Scientist: The starting design is a nanobody against a BlaI/MecI/CopY family transcriptional regulator from Gammaproteobacteria, with both chains numbered sequentially.

Target: MQLTNPELEILKLLWKEQPLTAKEIHTQLSGTVNWSYSSTRKTLERMGEKKLVSISLQENKNIYATKVSKVATLAKFAQDFAKRVLEIDGPIPAAMFTGSQILEKEEVEELEQLLNNAKRKKQSQ

Nanobody: QVQLQESGGGLVQAGGSLRLSCAVSGISISINDLYWYRQAPGKQRELVAIIQLDGKKGYADSAKGRFTISRDNTKNTVYLQMDNLKPEDTAVYYCNALFGITEYWGQGTQVTVSS

Folding the sequences together gives this model.
């Protein structure tokens, strides 16, 4: 899965509050990206095709919700970065995320469970 | 392996209430985002409610103020309390769990609201 910067910013908005309309998403993006409403809608359409968001029609407008979880997505990016860029062979310790300003305490705990599940699969072999 | 099984649907008069349950086996709901969707005849499946890992809840406009999503991690079960039901709420309701990009779906439960 490849994620562009605008796509990540949209996911970060939705992880804080969802579902949202395209207009609500665009309004919240205005301080982060400088692009038109049509660009926001086209990006959301592509994100639906990439299965990053679900699109539902409510009355006469689309609403959007994430189809990728925050903790699992961030863990995967960190693991991919560590492996591909830093050439670290093995999982990233959950302690790396405890200083995060974007992860809540409960989310760090769930991240640890995700990393432990991966280790349990390796140990069972 | 992983199974989601909805229950609690049925026939109810307009203005009435139903509580849907989704029993999950094979995975823990504590590590998943959880959703309720519905699909009325001739329409596409639509989002109703979300409960995220951290407990944040979200609702489609059609459900706000009338529906409440909740979960019980000890019973590995997610719920949808539906109050003040309207004929427009008639649909098959599906529970859905998300881990990363992997989705798990239930078979659905029919809710029919008579006028």
């Amino acid at each position: 899965m490849q994620l562009t910067n605008p796509e990540l910013e949209i996911l970060k908005l939705l992880w804080k509050e969802q579902p949202l309309t395209a207009k609500e998403i665009h309004t919240q993006l205005s301080g982060t990206v400088n692009w038109s409403y049509s660009s926001t809608r086209k990006t959301l359409e592509r994100m639906g095709e990439k299965k990053l968001v679900s699109i539902s029609l409510q009355e006469n407008k689309n609403i959007y919700a994430t189809k990728v979880s925050k903790v699992a997505t961030l863990a995967k990016f960190a693991q991919d970065f560590a492996k591909r860029v830093l050439e670290i062979d093995g999982p990233i310790p959950a302690a790396m995320f405890t200083g995060s300003q974007i992860l809540e305490k409960e989310e760090v705990e769930e991240l640890e469970q995700l990393l432990n599940n991966a280790k349990r699969k390796k140990q069972s072999q | 392996q992983v199974q989601l099984q909805e229950s609690g649907g049925g026939l109810v008069q307009a203005g009435g209430s139903l509580r849907l349950s989704c029993a999950v086996s094979g995975i823990s709901i504590s590590i998943n985002d959880l959703y309720w969707y519905r699909q009325a005849p001739g329409k596409q499946r639509e989002l109703v409610a979300i409960i995220q890992l951290d407990g944040k809840k979200g609702y489609a406009d059609s459900a706000k103020g009338r529906f409440t999503i909740s979960r019980d991690n000890t019973k590995n079960t997610v719920y949808l309390q539906m109050d003040n039901l309207k004929p427009e709420d008639t649909a098959v309701y599906y529970c859905n769990a998300l881990f990363g990009i992997t989705e798990y779906w239930g078979q659905g439960t029919q809710v029919t609201v008579s006028s």

How does it sit?

Colleague: Every structure and outcome here is a computed prediction, with no assay behind it. The nanobody's Y37, N96, L98 and E103 surround the target's K67. CDR2 lies against the target's W15 and Q18, while the framework reaches its P19, S56 and Q58.

Scientist: Each step modifies the template, our best design so far. First come S30N in CDR1 and N96Q in CDR3. S30 grazes the target's E110, and N96 hydrogen-bonds to its K67.

Colleague: Computed binding goes down, so the template stays. Neither new residue keeps a contact, and the nanobody's Y37 also loses its bond to K67. Glutamine may be too long for that cluster.

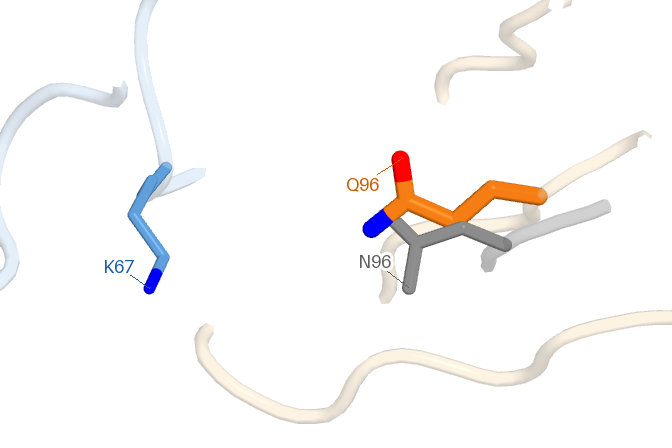
N96Q beside the target's K67, with the old side chain gray, the new one orange and target residues blue. These views use one predicted model apiece and draw its polar contacts as dashes; the discussion ignores those that don't recur across predictions.

Scientist: What about D54N in CDR2 with F99E in CDR3? D54 sits near the target's E107, and F99 rests on its L114.

Colleague: Computed binding goes up, making this the template. N54 hydrogen-bonds to E107, while E99 makes no lasting contact and the nanobody's Y37 lets go of the target's K67. Relief of repulsion between two acids is plausible, though neither substitution is isolated.

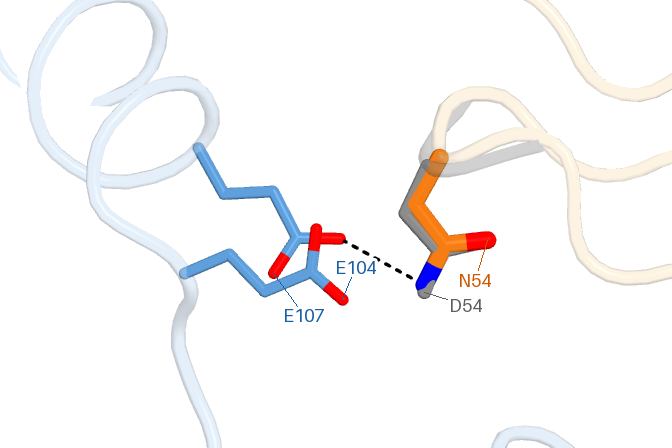
D54N with the target's E104 and E107.

Scientist: Next are D33Y in CDR1 and L53S in CDR2. D33 brushes the target's T66, V68 and S69; L53 skims its V71, E107 and E110.

Colleague: Up goes computed binding, and both carry forward. Y33 lies against the target's W15 and S69 and hydrogen-bonds to its K70 backbone, while S53 bonds to E110. The nanobody's I31 gains Q113, N54 bonds to E104, and Y37 regains K67. Both substitutions seem to turn loose contacts into specific ones.

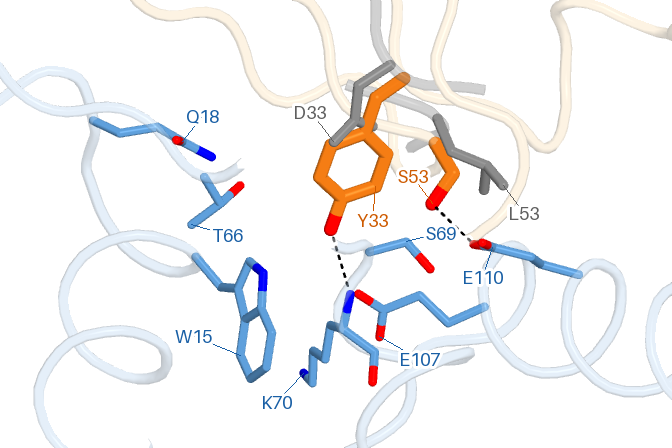
D33Y and L53S with the target's W15, S69, K70 and E110.

Scientist: And K56R with K57R, in CDR2? K56 just reaches the target's W15 and K16; K57 has no regular partner.

Colleague: Computed binding holds steady, so the template stays. R56 meets the target's K16 and forms a salt bridge with E104, while R57 remains unengaged. The contacts don't explain why that bridge brings no gain.

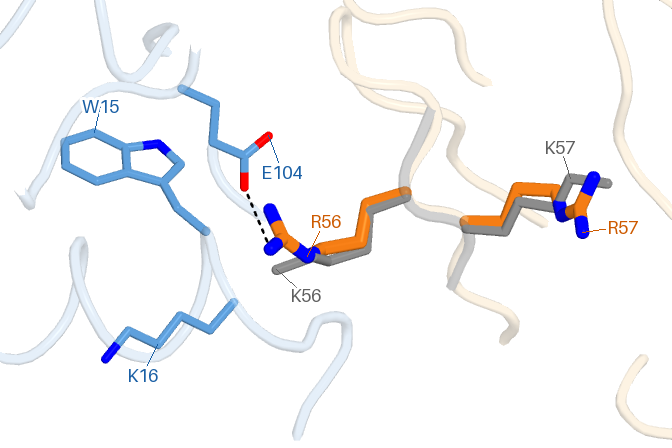
K56R and K57R with the target's W15, K16 and E104.

Scientist: Take Y33L with G58S in CDR2. Y33 holds the target's W15, S69 and K70, and G58 grazes its Q18 and P19.

Colleague: Computed binding goes down sharply. L33 touches the target's V68 and S69 but misses W15 and K70. S58 meets Q18, which loses its bond to the nanobody's Q52. Leucine lacks tyrosine's reach and hydroxyl, and serine may crowd its neighbours.

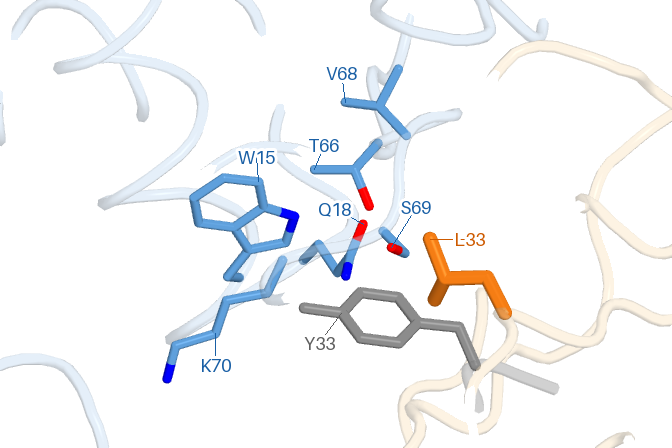
Y33L with the target's W15, V68, S69 and K70.

Scientist: Suppose that same tyrosine is replaced by Y33P, alongside N32A at a CDR1 position without a stable contact.

Colleague: Computed binding goes down. A32 stays unengaged, and P33 retains only the target's S69. The nanobody's G100 and I101 also release S69 and V68, so proline may disturb how neighbouring loops sit.

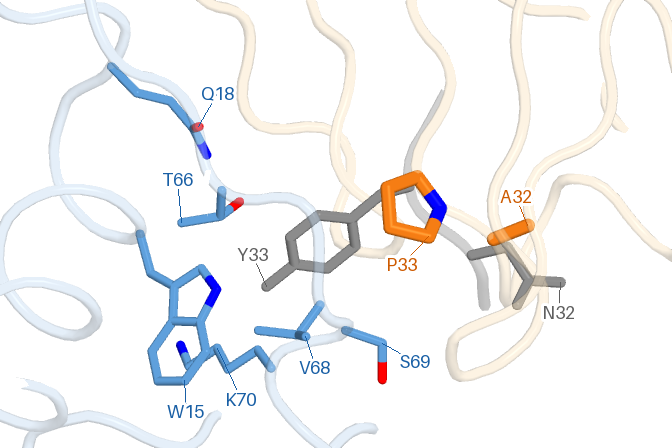
Y33P and N32A with the target's W15, V68, S69 and K70.

Scientist: How about S53L with I101F in CDR3? S53 bonds to the target's E110, and I101 leans on its V68.

Colleague: Computed binding is about level, and neither is kept. F101 spreads over the target's M1, V68, A72, T73 and K76, but L53 only skims E107 and E110, and the nanobody's Q52 loses Q18. Extra packing may offset the lost hydrogen bonds.

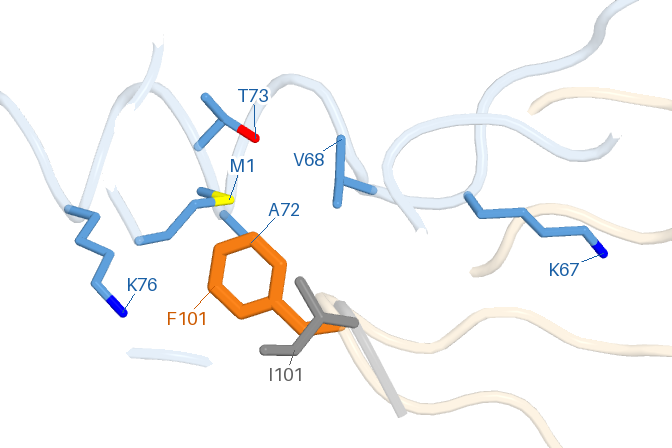
I101F with the target's M1, V68, A72, T73 and K76.

Scientist: Now Y33Q, at the W15-facing tyrosine, with Q52R in CDR2. Q52 hydrogen-bonds to the target's Q18 and W15 backbone.

Colleague: This pair sends computed binding down. Q33 bonds to the target's T66, and R52 to the backbone of W15 and K16. These new bonds apparently cannot replace the ring's packing and the original bonding pattern.

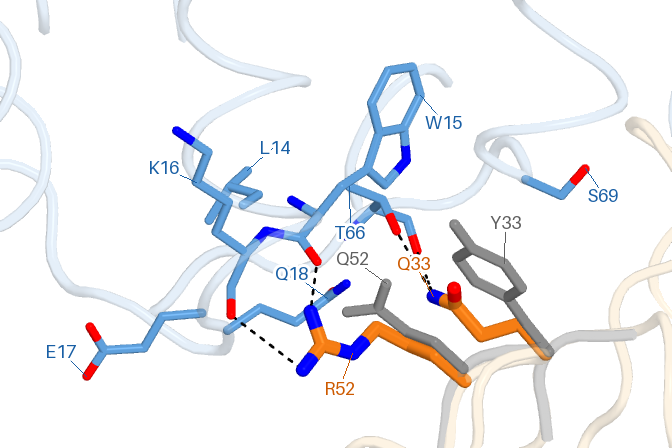
Y33Q and Q52R with the target's W15, K16, Q18 and T66.

Scientist: What happens with Y33W at that same spot and L98F in CDR3? L98 nestles against the target's K67 and V68.

Colleague: Computed binding goes far down, and the nanobody cannot be placed reliably. Either larger side chain might overfill its space, but there are no trustworthy contacts to check.

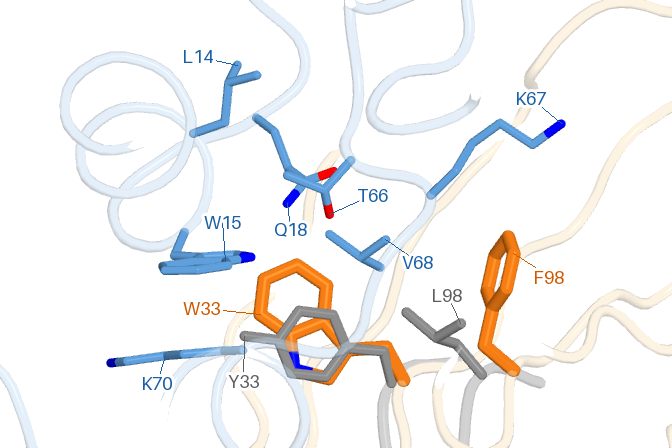
Y33W and L98F with the target's W15, K67, V68 and K70.

Scientist: Then there's I31L with Y33A, both in CDR1. I31 rests on the target's E109, E110 and Q113, and Y33 reaches its W15 and K70.

Colleague: Computed binding goes down steeply. A33 has no persistent contact, and L31 only brushes the target's E110. The nanobody's Q52, S53 and N54 lose hydrogen bonds too, suggesting that CDR1 helps seat CDR2.

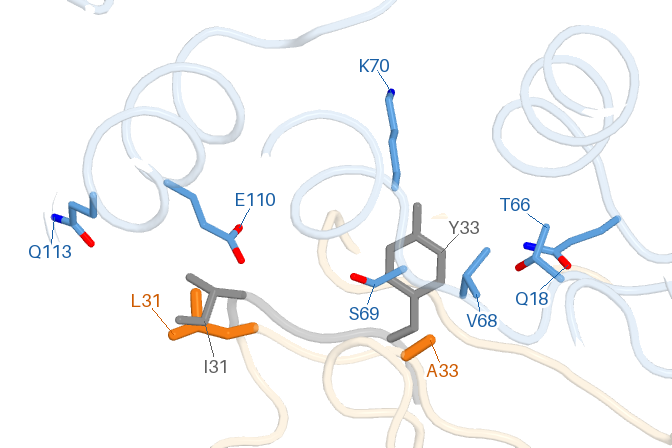
Y33A and I31L with the target's S69, K70, E110 and Q113.

Scientist: Consider Q52M with E103Y in CDR3. Q52 bonds to the target's W15 and Q18; E103 forms a salt bridge with its K67.

Colleague: Down goes computed binding, by a wide margin. M52 touches W15 and Q18 without hydrogen bonding. Y103 lies along K67 and bonds to its backbone, but the nanobody's Y35, Y37 and N96 lose contacts with that lysine. The acid may organize this cluster, although methionine could share the blame.

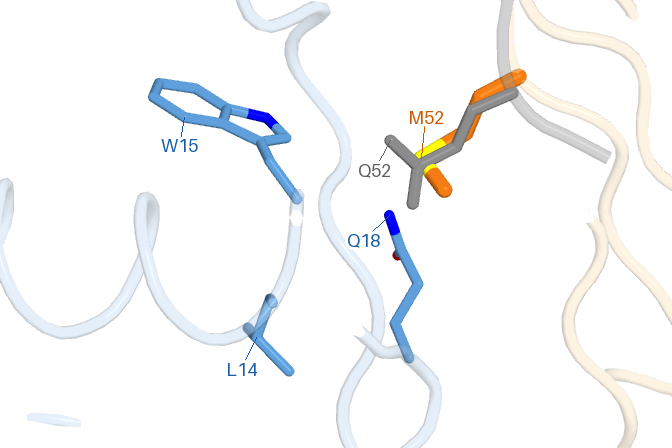
Q52M with the target's L14, W15 and Q18.

Scientist: And Y33D with I50S in CDR2? Y33 lies on the target's W15, and I50 against its Q18.

Colleague: Computed binding goes down heavily, with no dependable placement. Both substitutions put small polar groups where larger side chains were, probably removing needed packing.

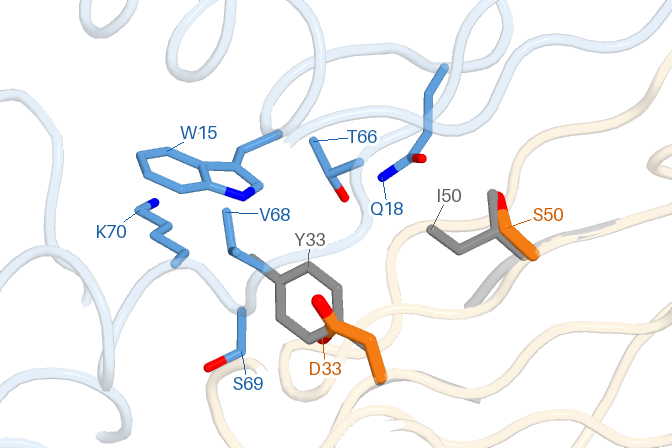
Y33D and I50S with the target's W15, Q18, S69 and K70.

Scientist: What of I50T with G58V? Both CDR2 positions face the target's Q18, and G58 also brushes P19.

Colleague: Again computed binding goes far down and the pose is uncertain. Threonine offers less hydrophobic surface than isoleucine, and valine may not fit where glycine does.

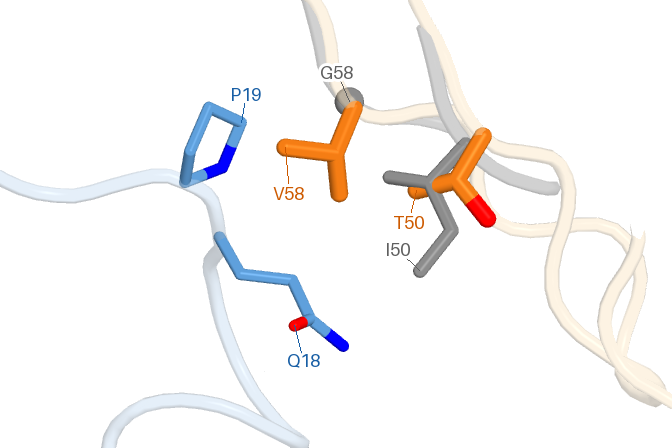
G58V and I50T, overlaid on the template's pose, with the target's Q18 and P19.

Scientist: Next, Q52S with L98M. Q52 bonds to the target's W15 and Q18, while L98 covers its K67 and V68.

Colleague: Computed binding goes down. S52 makes no sustained contact, probably being too short, and M98 keeps K67 but loses V68. The backbone bond between the nanobody's G100 and the target's S69 also disappears.

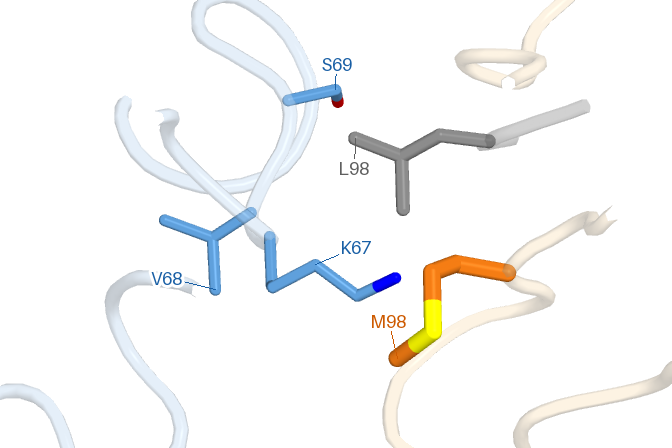
L98M with the target's K67, V68 and S69.

Scientist: How do I50L and S53N fare? I50 touches the target's Q18, and S53 bonds to its E110.

Colleague: Computed binding is essentially unchanged, as is the template. L50 and N53 keep those same contacts, so similar chemistry seems tolerated, even though the nanobody's N54 loses its bond to the target's E104.

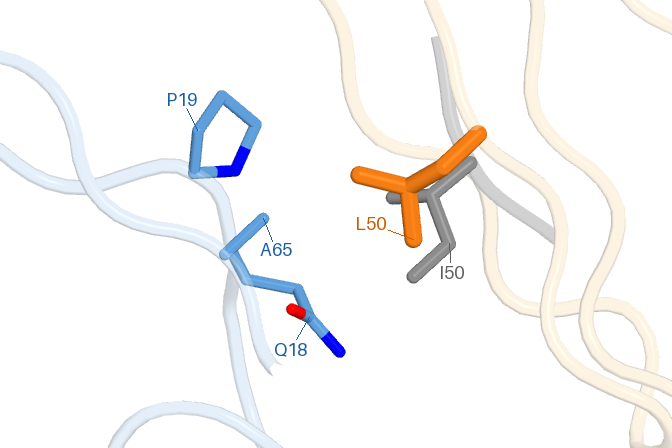
I50L with the target's Q18, P19 and A65.

Scientist: And Y33T with N96Q? Y33 engages the target's W15, S69 and K70, and N96 bonds to its K67.

Colleague: Computed binding goes down a long way. T33 merely grazes S69, Q96 finds no partner, and the nanobody's Y35 and Y37 lose contacts with K67. Both the ring's site and the lysine cluster appear to suffer.

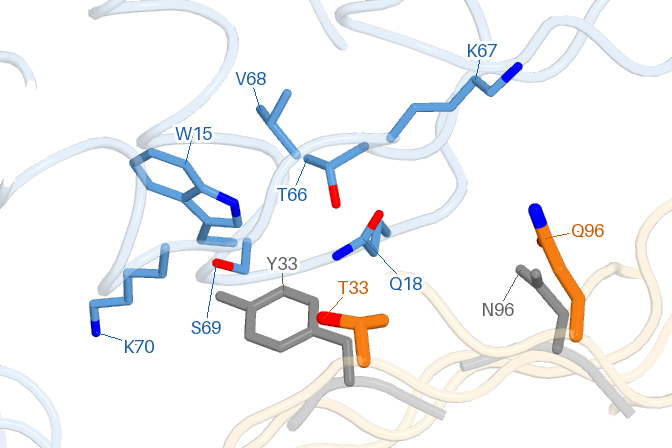
Y33T and N96Q with the target's W15, K67, S69 and K70.

Scientist: Which design comes out best?

Colleague: The template from the third step, carrying D33Y, L53S, D54N and F99E. Its computed binding is far above the start's, with moderate confidence in the interface.

Final nanobody: QVQLQESGGGLVQAGGSLRLSCAVSGISISINYLYWYRQAPGKQRELVAIIQSNGKKGYADSAKGRFTISRDNTKNTVYLQMDNLKPEDTAVYYCNALEGITEYWGQGTQVTVSS

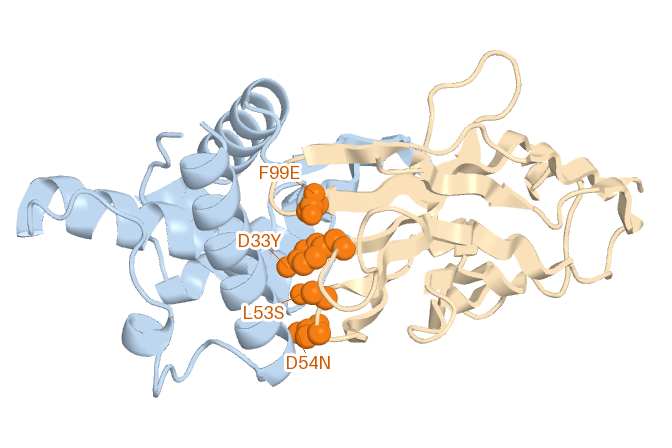
The final complex, target pale blue and nanobody pale orange, with side chains that differ from the start as orange spheres.

Scientist: So what does this target want?

Colleague: The predictions favor tyrosine at nanobody position 33, lying against the target's W15 and bonding to its K70 backbone. Every replacement accompanies a drop, though always with another substitution. Around the target's K67, they favor the nanobody's Y35, Y37, N96 and acidic E103, with L98 reaching over to V68.

In CDR2 they favor isoleucine or leucine at 50, glutamine at 52 and glycine at 58, facing the target's W15 to P19 stretch. Small, neutral hydrogen-bonding side chains at 53 and 54 suit its acidic E104, E107 and E110. They argue against an acid at 54, small polar residues at 50, a longer side chain at 96, and giving up the hydrogen bonds and charge at 52 and 103 for bulk.